# An antibody Fv against a Bacillota antitoxin

The binder covers a surface of helices and adjoining loops on an antitoxin from Bacillota. Acidic side chains cluster beside exposed isoleucines and valines, and a neighboring stretch presents asparagine, methionine, histidine and arginine.

Target sequence: MKRSDKERLKKIVATWESLKAEMHKRGITPELLLEDEFSQWAVTTPLYNIGEQVYQLSPEFKASYPEQPWNMVAGLRHRLVHDYDGINWSIIVEVLFEDMEPFVTAVNAILAGM

Starting Fv: VH: QVQLQESGPGLVKPSETLSLTCTVSGFYREYPLYHWVRQAPGKGLEWLGVISTGGKTHYNTPFTSRLTISVDTSKNQFSLKLSSVTAADTAVYYCARSDLLALAHWGQGTLVTVSS VL: EIVLTQSPDFQSVTPKEKVTITCRASQSVDAALHWYQQKPDQSPKLLIKHANELESGIPSRFSGSGSGTDFTLTINSLEAEDAATYYCQQYYSTQWTFGQGTKLEIK

The two are predicted to dock like this:
């Protein structure tokens, strides 16, 4: 594994933990994110940064863990900056509240084996 | 395992409204997206549109003037209405649920024939 | 609209052969592309999601590759049960589209 991939994995975890803490502090719920533009702004930059870190992971590293949703997470960059209709935010809510924690748990397990 | 089942009339007269319901059961996901996809006999798949449990919709552009997708979360159902149908709307209609933007769960499909 | 063009439209194949099917997008869709299998009189079945991620329960002989505009579905050692029509589908835009399909027949 490249040193840059390890640092990117660490950044993904740190950004997610910071975002979770902020969402808890602000009372950001799925319902709020679907309707409230200010809450949407608050999560946009952290999620974009996570997606960018995943995008920049080396192809060979991602091929070593093919069951992880690398491409879907990287695709958040597109969902956050294009087509700000209600459907994109329904997708982002699903990812934030149902899918991101299992993903980051898997990233931590990969890091622990390093 | 999630299960989806289409229901509605199999025959619709030209110029009338095609109306279908999809009933969802089984594995629960809190914020699913539900889709309609159709397939004319001998043809490929055509995506019609999507709805969230909150009622937000997005329709394939050619259908925006004729298509309505709605959801009734209390019944675990979502529906399709396609107005002003012609023979070109004859197809097998599928309901589906996407997980992580992938259509992982499909109903078995129902043939709707538009004929006088 | 993002048009997906599959190649070939039809292919007659022998069991145990390696089969490749291509999908070309009219503009970049990054990795926002899925592959589906549809057997006669059945609903489509998801095979490959997000360009290269195998769906749970799908045999490992199936794989996907590509990004941007050029994508490939590979069946490494064809089995008789793989006779079906295969579709690519993009979800990059909010206007989801399918390729026209590729039909595989045995022999």
């Amino acid at each position: 594994m490249k040193r840059s991939d390890k640092e990117r994995l660490k950044k993904i975890v740190a950004t997610w933990e910071s975002l979770k803490a902020e969402m808890h502090k602000r009372g950001i719920t799925p319902e709020l994110l679907l309707e409230d533009e200010f809450s949407q702004w608050a999560v946009t930059t952290p999620l974009y940064n996570i997606g960018e870190q995943v995008y920049q992971l080396s192809p060979e590293f991602k091929a070593s863990y093919p069951e992880q949703p690398w491409n879907m997470v990287a695709g958040l960059r597109h969902r956050l900056v294009h087509d700000y209709d209600g459907i994109n935010w329904s997708i982002i809510v699903e990812v934030l509240f149902e899918d991101m924690e299992p993903f980051v748990t898997a990233v931590n397990a990969i890091l622990a084996g390093m | 395992q999630v299960q989806l089942q289409e229901s509605g009339p199999g025959l619709v007269k030209p110029s009338e409204t095609l109306s279908l319901t999809c009933t969802v059961s089984g594995f629960y996901r809190e914020y699913p997206l539900y889709h309609w996809v159709r397939q004319a006999p001998g043809k490929g798949l055509e995506w019609l549109g999507v709805i969230s449990t909150g009622g937000k919709t997005h329709y394939n552009t050619p259908f925006t003037s004729r298509l309505t997708i709605s959801v009734d979360t209390s019944k675990n159902q979502f529906s399709l209405k396609l107005s002003s149908v012609t023979a070109a709307d004859t197809a097998v209609y599928y309901c589906a649920r996407s997980d992580l933007l992938a259509l992982a769960h499909w109903g078995q499909g129902t043939l709707v024939t538009v004929s006088s | 609209e993002i048009v997906l063009t599959q190649s070939p439209d039809f292919q007659s194949v022998t069991p145990k052969e390696k089969v490749t099917i291509t999908c070309r997008a009219s503009q970049s869709v990054d990795a926002a592309l899925h592959w589906y299998q549809q057997k006669p009189d059945q609903s489509p079945k998801l095979l490959i999601k997000h360009a290269n991620e195998l769906e749970s329960g799908i045999p490992s002989r199936f794989s996907g590759s590509g990004s941007g505009t050029d994508f490939t579905l590979t069946i490494n050692s064809l089995e008789a049960e793989d006779a079906a029509t295969y579709y690519c589908q993009q979800y990059y835009s909010t206007q989801w589209t399918f390729g026209q399909g590729t039909k595989l027949e045995i022999k």

Residues are numbered sequentially along each chain, not by an antibody scheme, and binder residues are labeled VH or VL. All structures are modeled, and the effects on binding are estimates that no experiment has tested. Each trial makes one mutation in the current lead, initially the starting Fv.

## CDR-H1 and the acidic patch

With VH arginine 29 changed to asparagine, the binder is predicted to underperform the current lead. The arginine rests against target Glu94 and forms salt bridges with target Glu94, Glu98 and Asp99. Short, neutral asparagine cannot replace these, and the variant has no reliable modeled pose.

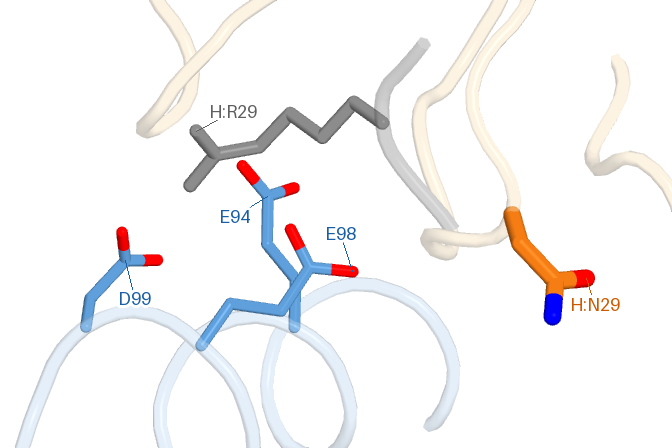
VH arginine 29 to asparagine, overlaid on the earlier pose, with the old side chain gray, the new one orange, and target Glu94, Glu98 and Asp99 blue. In every panel, a dashed line is a polar contact in that particular model; the text follows the consensus of the predictions, so the two can differ.

Mutating VH arginine 29 to leucine is expected to impair binding. Leucine offers hydrocarbon for packing but no charge for the salt bridges, and the binder's placement is again uncertain. Arginine stays.

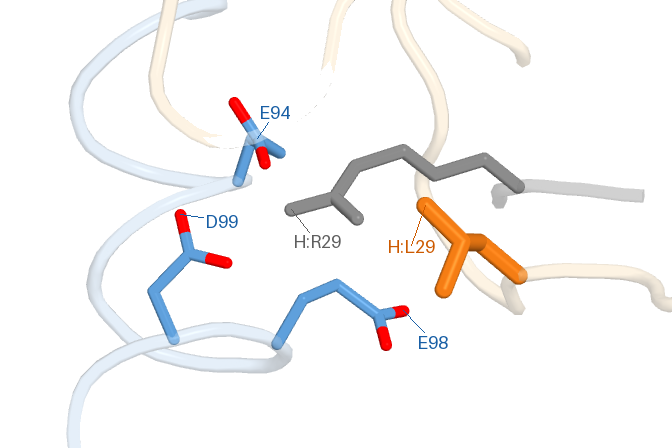
VH arginine 29 to leucine, beside target Glu94, Glu98 and Asp99.

With VH proline 32 changed to alanine, the modeled binder grips the target far better and becomes the current lead. Proline makes no steady contact, alanine only grazes target Glu94, and VH Leu100 loses a backbone hydrogen bond to that residue. These contacts do not explain the gain, though removing proline's ring may let the loop settle more comfortably.

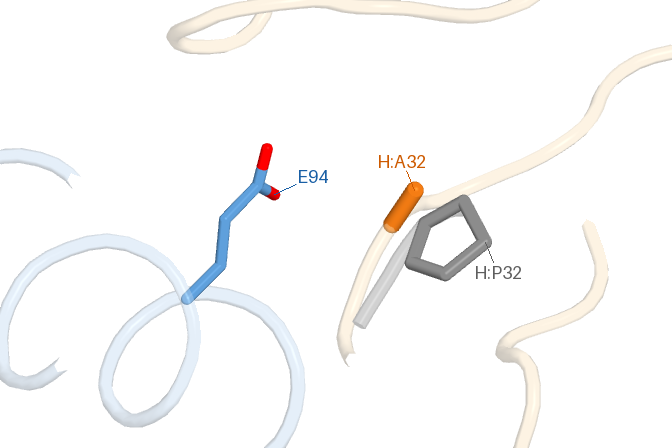
VH proline 32 to alanine, near target Glu94.

## Aromatic and aliphatic contacts

With VL tyrosine 92 changed to alanine, the binder is predicted to fall far short of the current lead. Tyrosine lies against target His78 and makes backbone hydrogen bonds to target His78 and Arg79. The variant cannot be placed with confidence, suggesting that the ring helps hold this backbone in position.

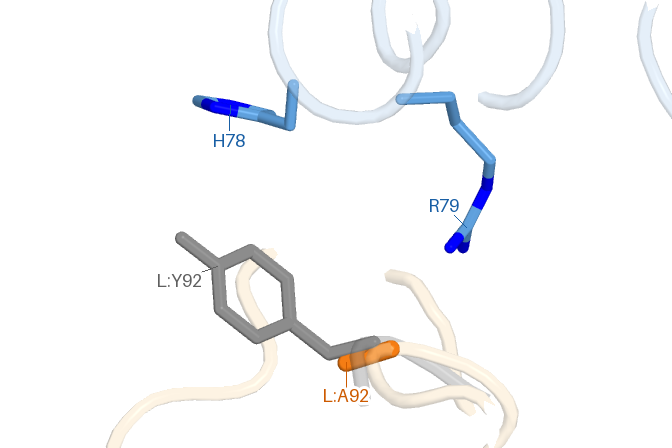
VL tyrosine 92 to alanine, with target His78 and Arg79.

Mutating VH tyrosine 31 to leucine is expected to impair binding severely. Tyrosine covers target Pro30, Val93 and Glu94 and makes a backbone hydrogen bond to target Glu98. No dependable pose emerges with leucine, whose branched side chain probably substitutes poorly for a broad ring.

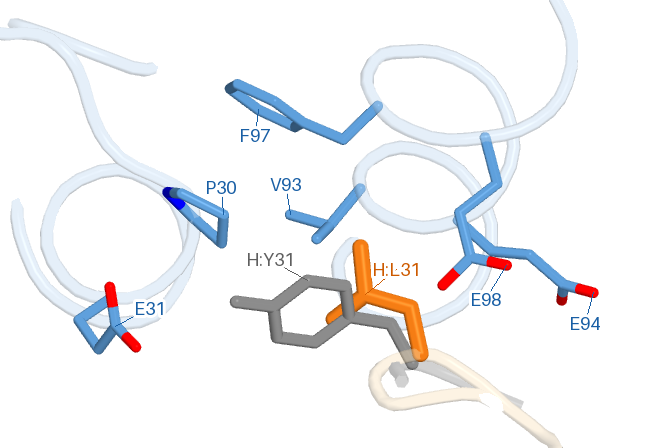
VH tyrosine 31 to leucine, overlaid on the earlier pose near target Pro30, Val93, Glu94 and Glu98.

With VH leucine 101 changed to histidine, the modeled binder grips the target far worse. Leucine meets target Ile91 in a purely hydrocarbon contact. A polar imidazole probably suits that partner badly, and the variant's pose is unresolved.

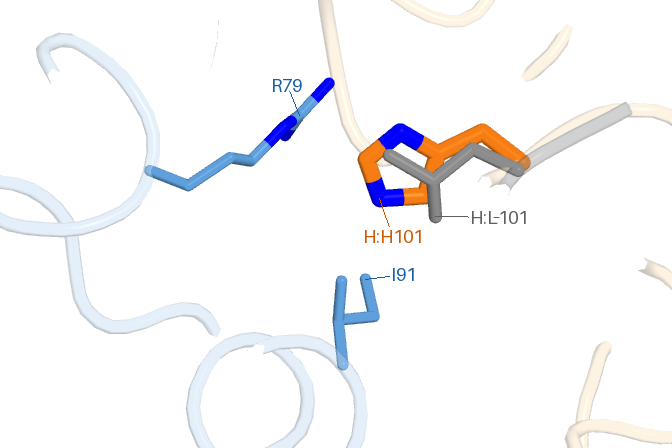
VH leucine 101 to histidine, with target Arg79 and Ile91.

With VH tyrosine 31 changed to phenylalanine, the binder is predicted to trail the current lead. The residue keeps its backbone hydrogen bond and its packing against target Pro30 and Val93, while exchanging contact with target Glu94 for Phe97 and Glu98. These shifts do not clearly explain the decline. Since leucine fares worse still, both the ring and its hydroxyl seem to contribute.

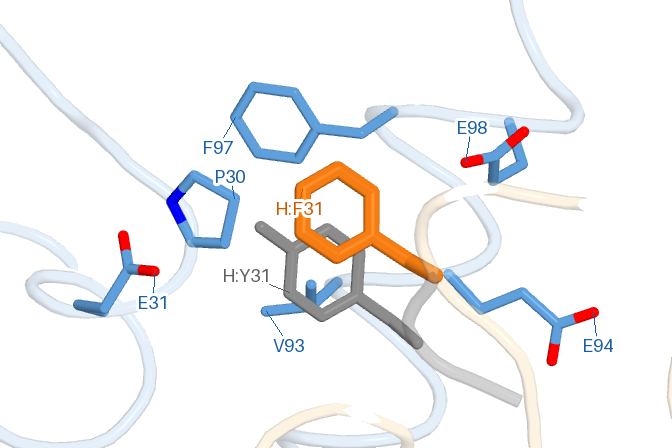
VH tyrosine 31 to phenylalanine, among target Pro30, Val93, Glu94, Phe97 and Glu98.

## Polar contacts of CDR-L1 and CDR-H1

Mutating VL alanine 31 to asparagine is expected to weaken binding. Alanine sits against target Asn71, whereas the larger amide only brushes it. VL His50 and VL Glu53 gain packing on that same residue, apparently without making up for the snug methyl contact.

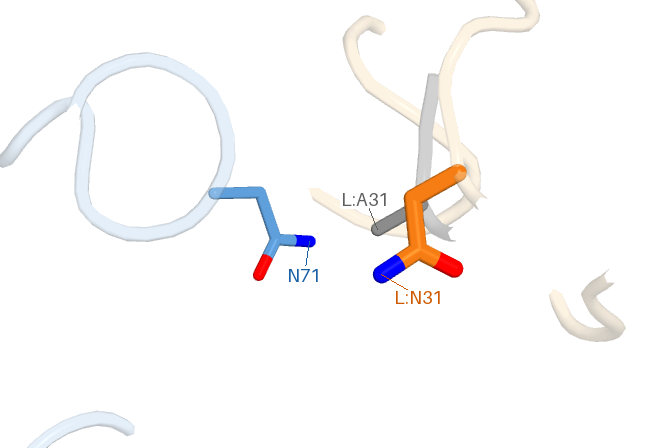
VL alanine 31 to asparagine, beside target Asn71.

With VH arginine 29 changed to valine, the modeled binder holds the target far less well. In the current lead, arginine packs against target Glu94 and Glu98 and pairs its charge with target Glu94 and Asp99. Valine yields no trustworthy pose. Asparagine, leucine and valine all lack arginine's reach and positive charge, the likely reason none serves here.

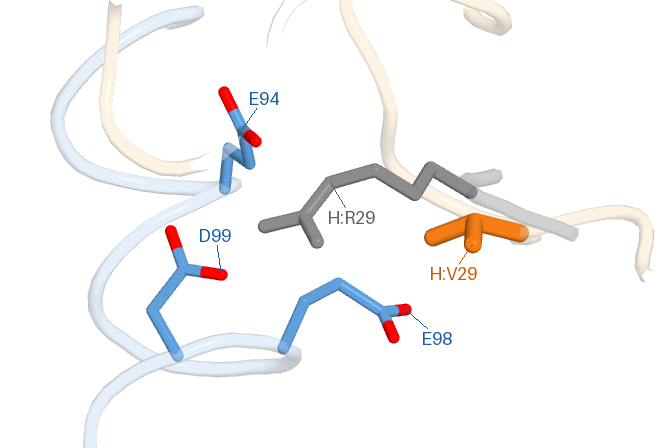
VH arginine 29 to valine, with target Glu94, Glu98 and Asp99.

## Around target Ile87 and Ile91

With VH serine 52 changed to arginine, the binder is predicted to underperform the current lead by a wide margin. Serine lightly touches target Ile87 and Ser90. Arginine may be too large for this space, although without a reliable pose that remains conjecture.

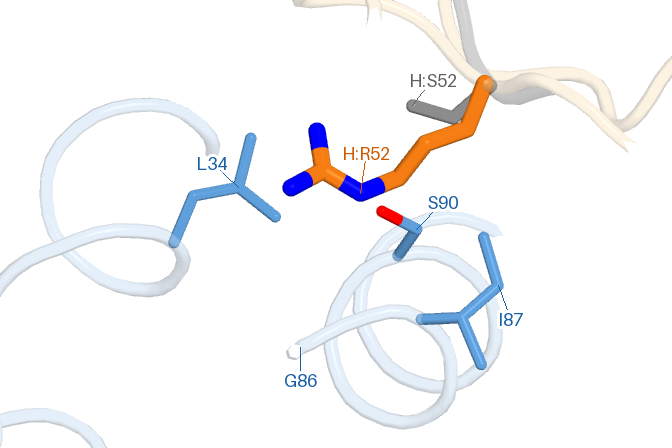
VH serine 52 to arginine, overlaid on the earlier pose near target Leu34, Gly86, Ile87 and Ser90.

Mutating VH leucine 101 to asparagine is expected to impair binding sharply. An amide of similar size replaces the hydrocarbon that meets target Ile91, and the pose becomes uncertain. Together with the histidine result, this suggests that the position needs a nonpolar side chain.

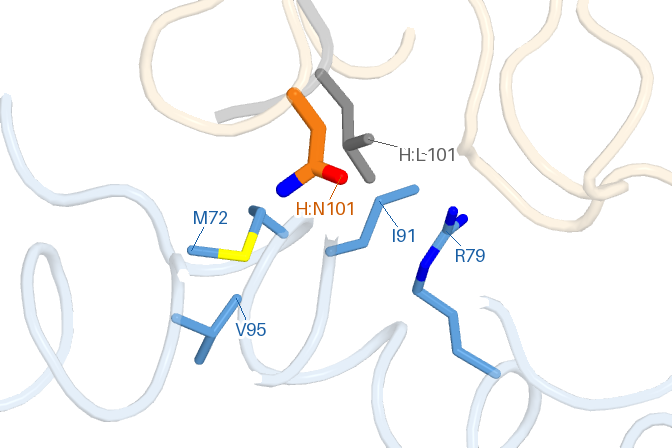
VH leucine 101 to asparagine, among target Met72, Arg79, Ile91 and Val95.

With VL tyrosine 91 changed to tryptophan, the modeled binder grips the target about the same, so the current lead stands. Tryptophan trades a backbone hydrogen bond to target Arg79 for packing against target Arg79 and Ile91, while VL Tyr92 loses its backbone bond to target His78. The gains and losses plausibly cancel.

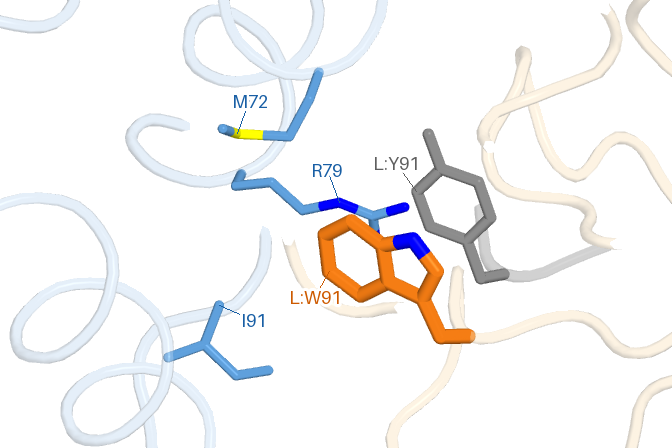
VL tyrosine 91 to tryptophan, with target Met72, Arg79 and Ile91.

## The tip of CDR-H2

With VH glycine 54 changed to leucine, the binder is predicted to outbind the current lead, and the mutation is kept. Glycine has no persistent contact, but leucine reaches target Pro30 and Leu34, probably burying nonpolar helix surface. Nearby, VH Lys56 gains contact with target Leu34 and a salt bridge to target Glu35.

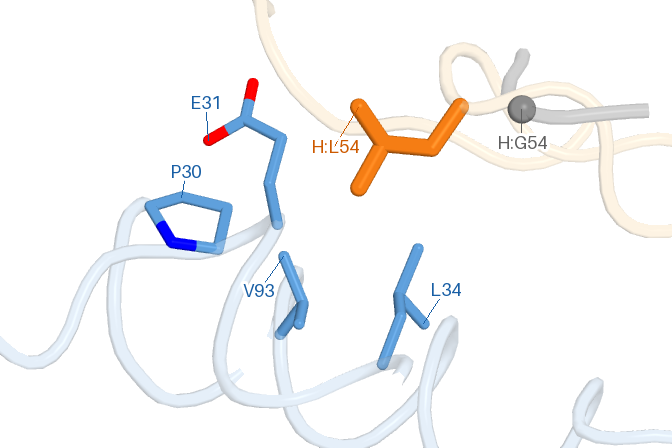
VH glycine 54 to leucine, with target Pro30, Glu31, Leu34 and Val93.

## Backbone contacts at target Arg79 and Glu98

Mutating VL tyrosine 91 to glycine is expected to improve binding, and the variant becomes the current lead. The backbone hydrogen bond to target Arg79 survives without the ring. VH Leu33, Leu54 and Leu101 gain packing against target Ser90, Glu31 and Met72, respectively, although VH Ser52 loses a hydrogen bond to target Ser90 and VH Tyr31 loses packing on target Glu98. Because tryptophan brings no net benefit, bulk seems dispensable here, and removing it may let the Fv seat better.

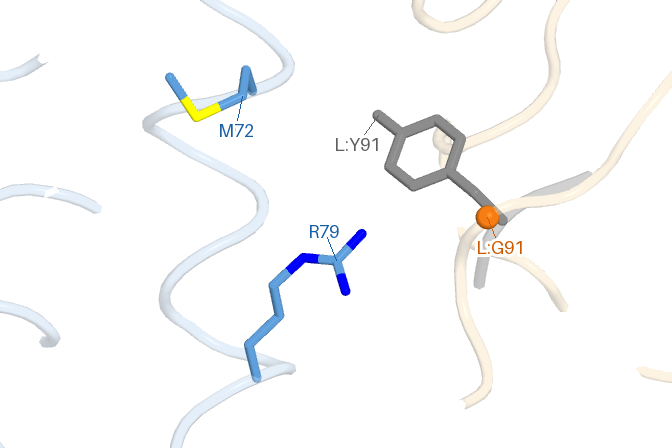
VL tyrosine 91 to glycine, near target Met72 and Arg79.

With VH glutamate 30 changed to histidine, the modeled binder holds the target about equally well, and glutamate stays. Both residues make a backbone hydrogen bond to target Glu98, which may explain the tolerance. Contacts gained elsewhere, including the bond from VH Ser52 to target Ser90, bring no evident advantage.

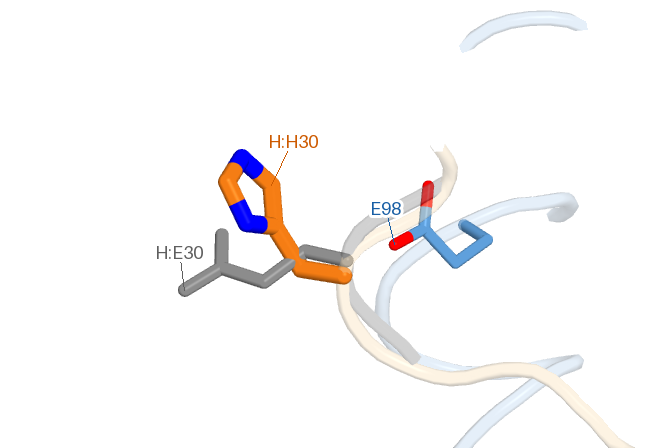
VH glutamate 30 to histidine, beside target Glu98.

## CDR-L2 and the loop around target Pro69

With VL glutamate 53 changed to leucine, the binder is predicted to outbind the current lead and replaces it. Glutamate touches target Asn71 and hydrogen-bonds to its backbone and side chain. Leucine instead lies along target Glu67, Gln68 and Pro69, where an uncharged side chain may better suit a loop bearing an acid and a proline. Other shifts may also matter: VL Trp96 meets target Ile91, VH Ser52 regains its bond to target Ser90, and VH Asp99 no longer sits near the like charge of target Glu94.

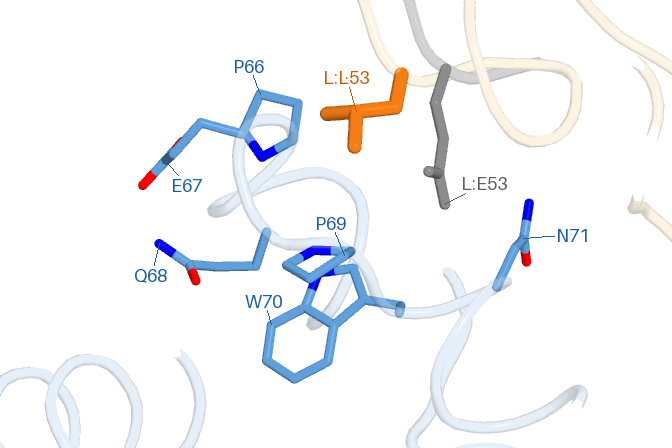
VL glutamate 53 to leucine, along target Pro66 through Asn71.

## The whole interface

The best design overall carries VH proline 32 to alanine, VH glycine 54 to leucine, VL tyrosine 91 to glycine and VL glutamate 53 to leucine. It is predicted to bind far better than the starting Fv, with a confidently modeled interface.

Final Fv: VH: QVQLQESGPGLVKPSETLSLTCTVSGFYREYALYHWVRQAPGKGLEWLGVISTLGKTHYNTPFTSRLTISVDTSKNQFSLKLSSVTAADTAVYYCARSDLLALAHWGQGTLVTVSS VL: EIVLTQSPDFQSVTPKEKVTITCRASQSVDAALHWYQQKPDQSPKLLIKHANLLESGIPSRFSGSGSGTDFTLTINSLEAEDAATYYCQQGYSTQWTFGQGTKLEIK

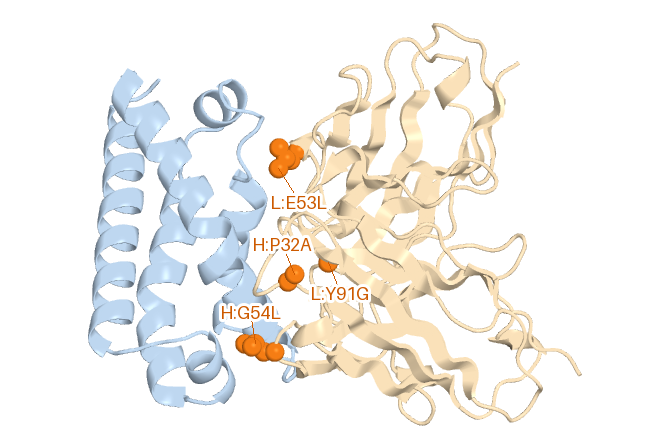
The final complex, with the target pale blue, the binder pale orange and side chains that differ from the start as orange spheres.

The predictions favor an interface carried by a long cation at VH 29 facing the acidic patch, tyrosines at VH 31 and VL 92, and a nonpolar side chain at VH 101 against target Ile91. Leucines at VH 54 and VL 53 extend the packing toward target Leu34 and Pro69. Small residues are preferred at VH 32, VH 52, VL 31 and VL 91, while VH 30 accepts glutamate or histidine.

The choices to avoid, by the same predictions, are short neutral residues at VH 29, proline at VH 32, polar groups at VH 101, arginine at VH 52 and asparagine at VL 31. Both tyrosines are best left intact, and at VH 31 that includes the hydroxyl.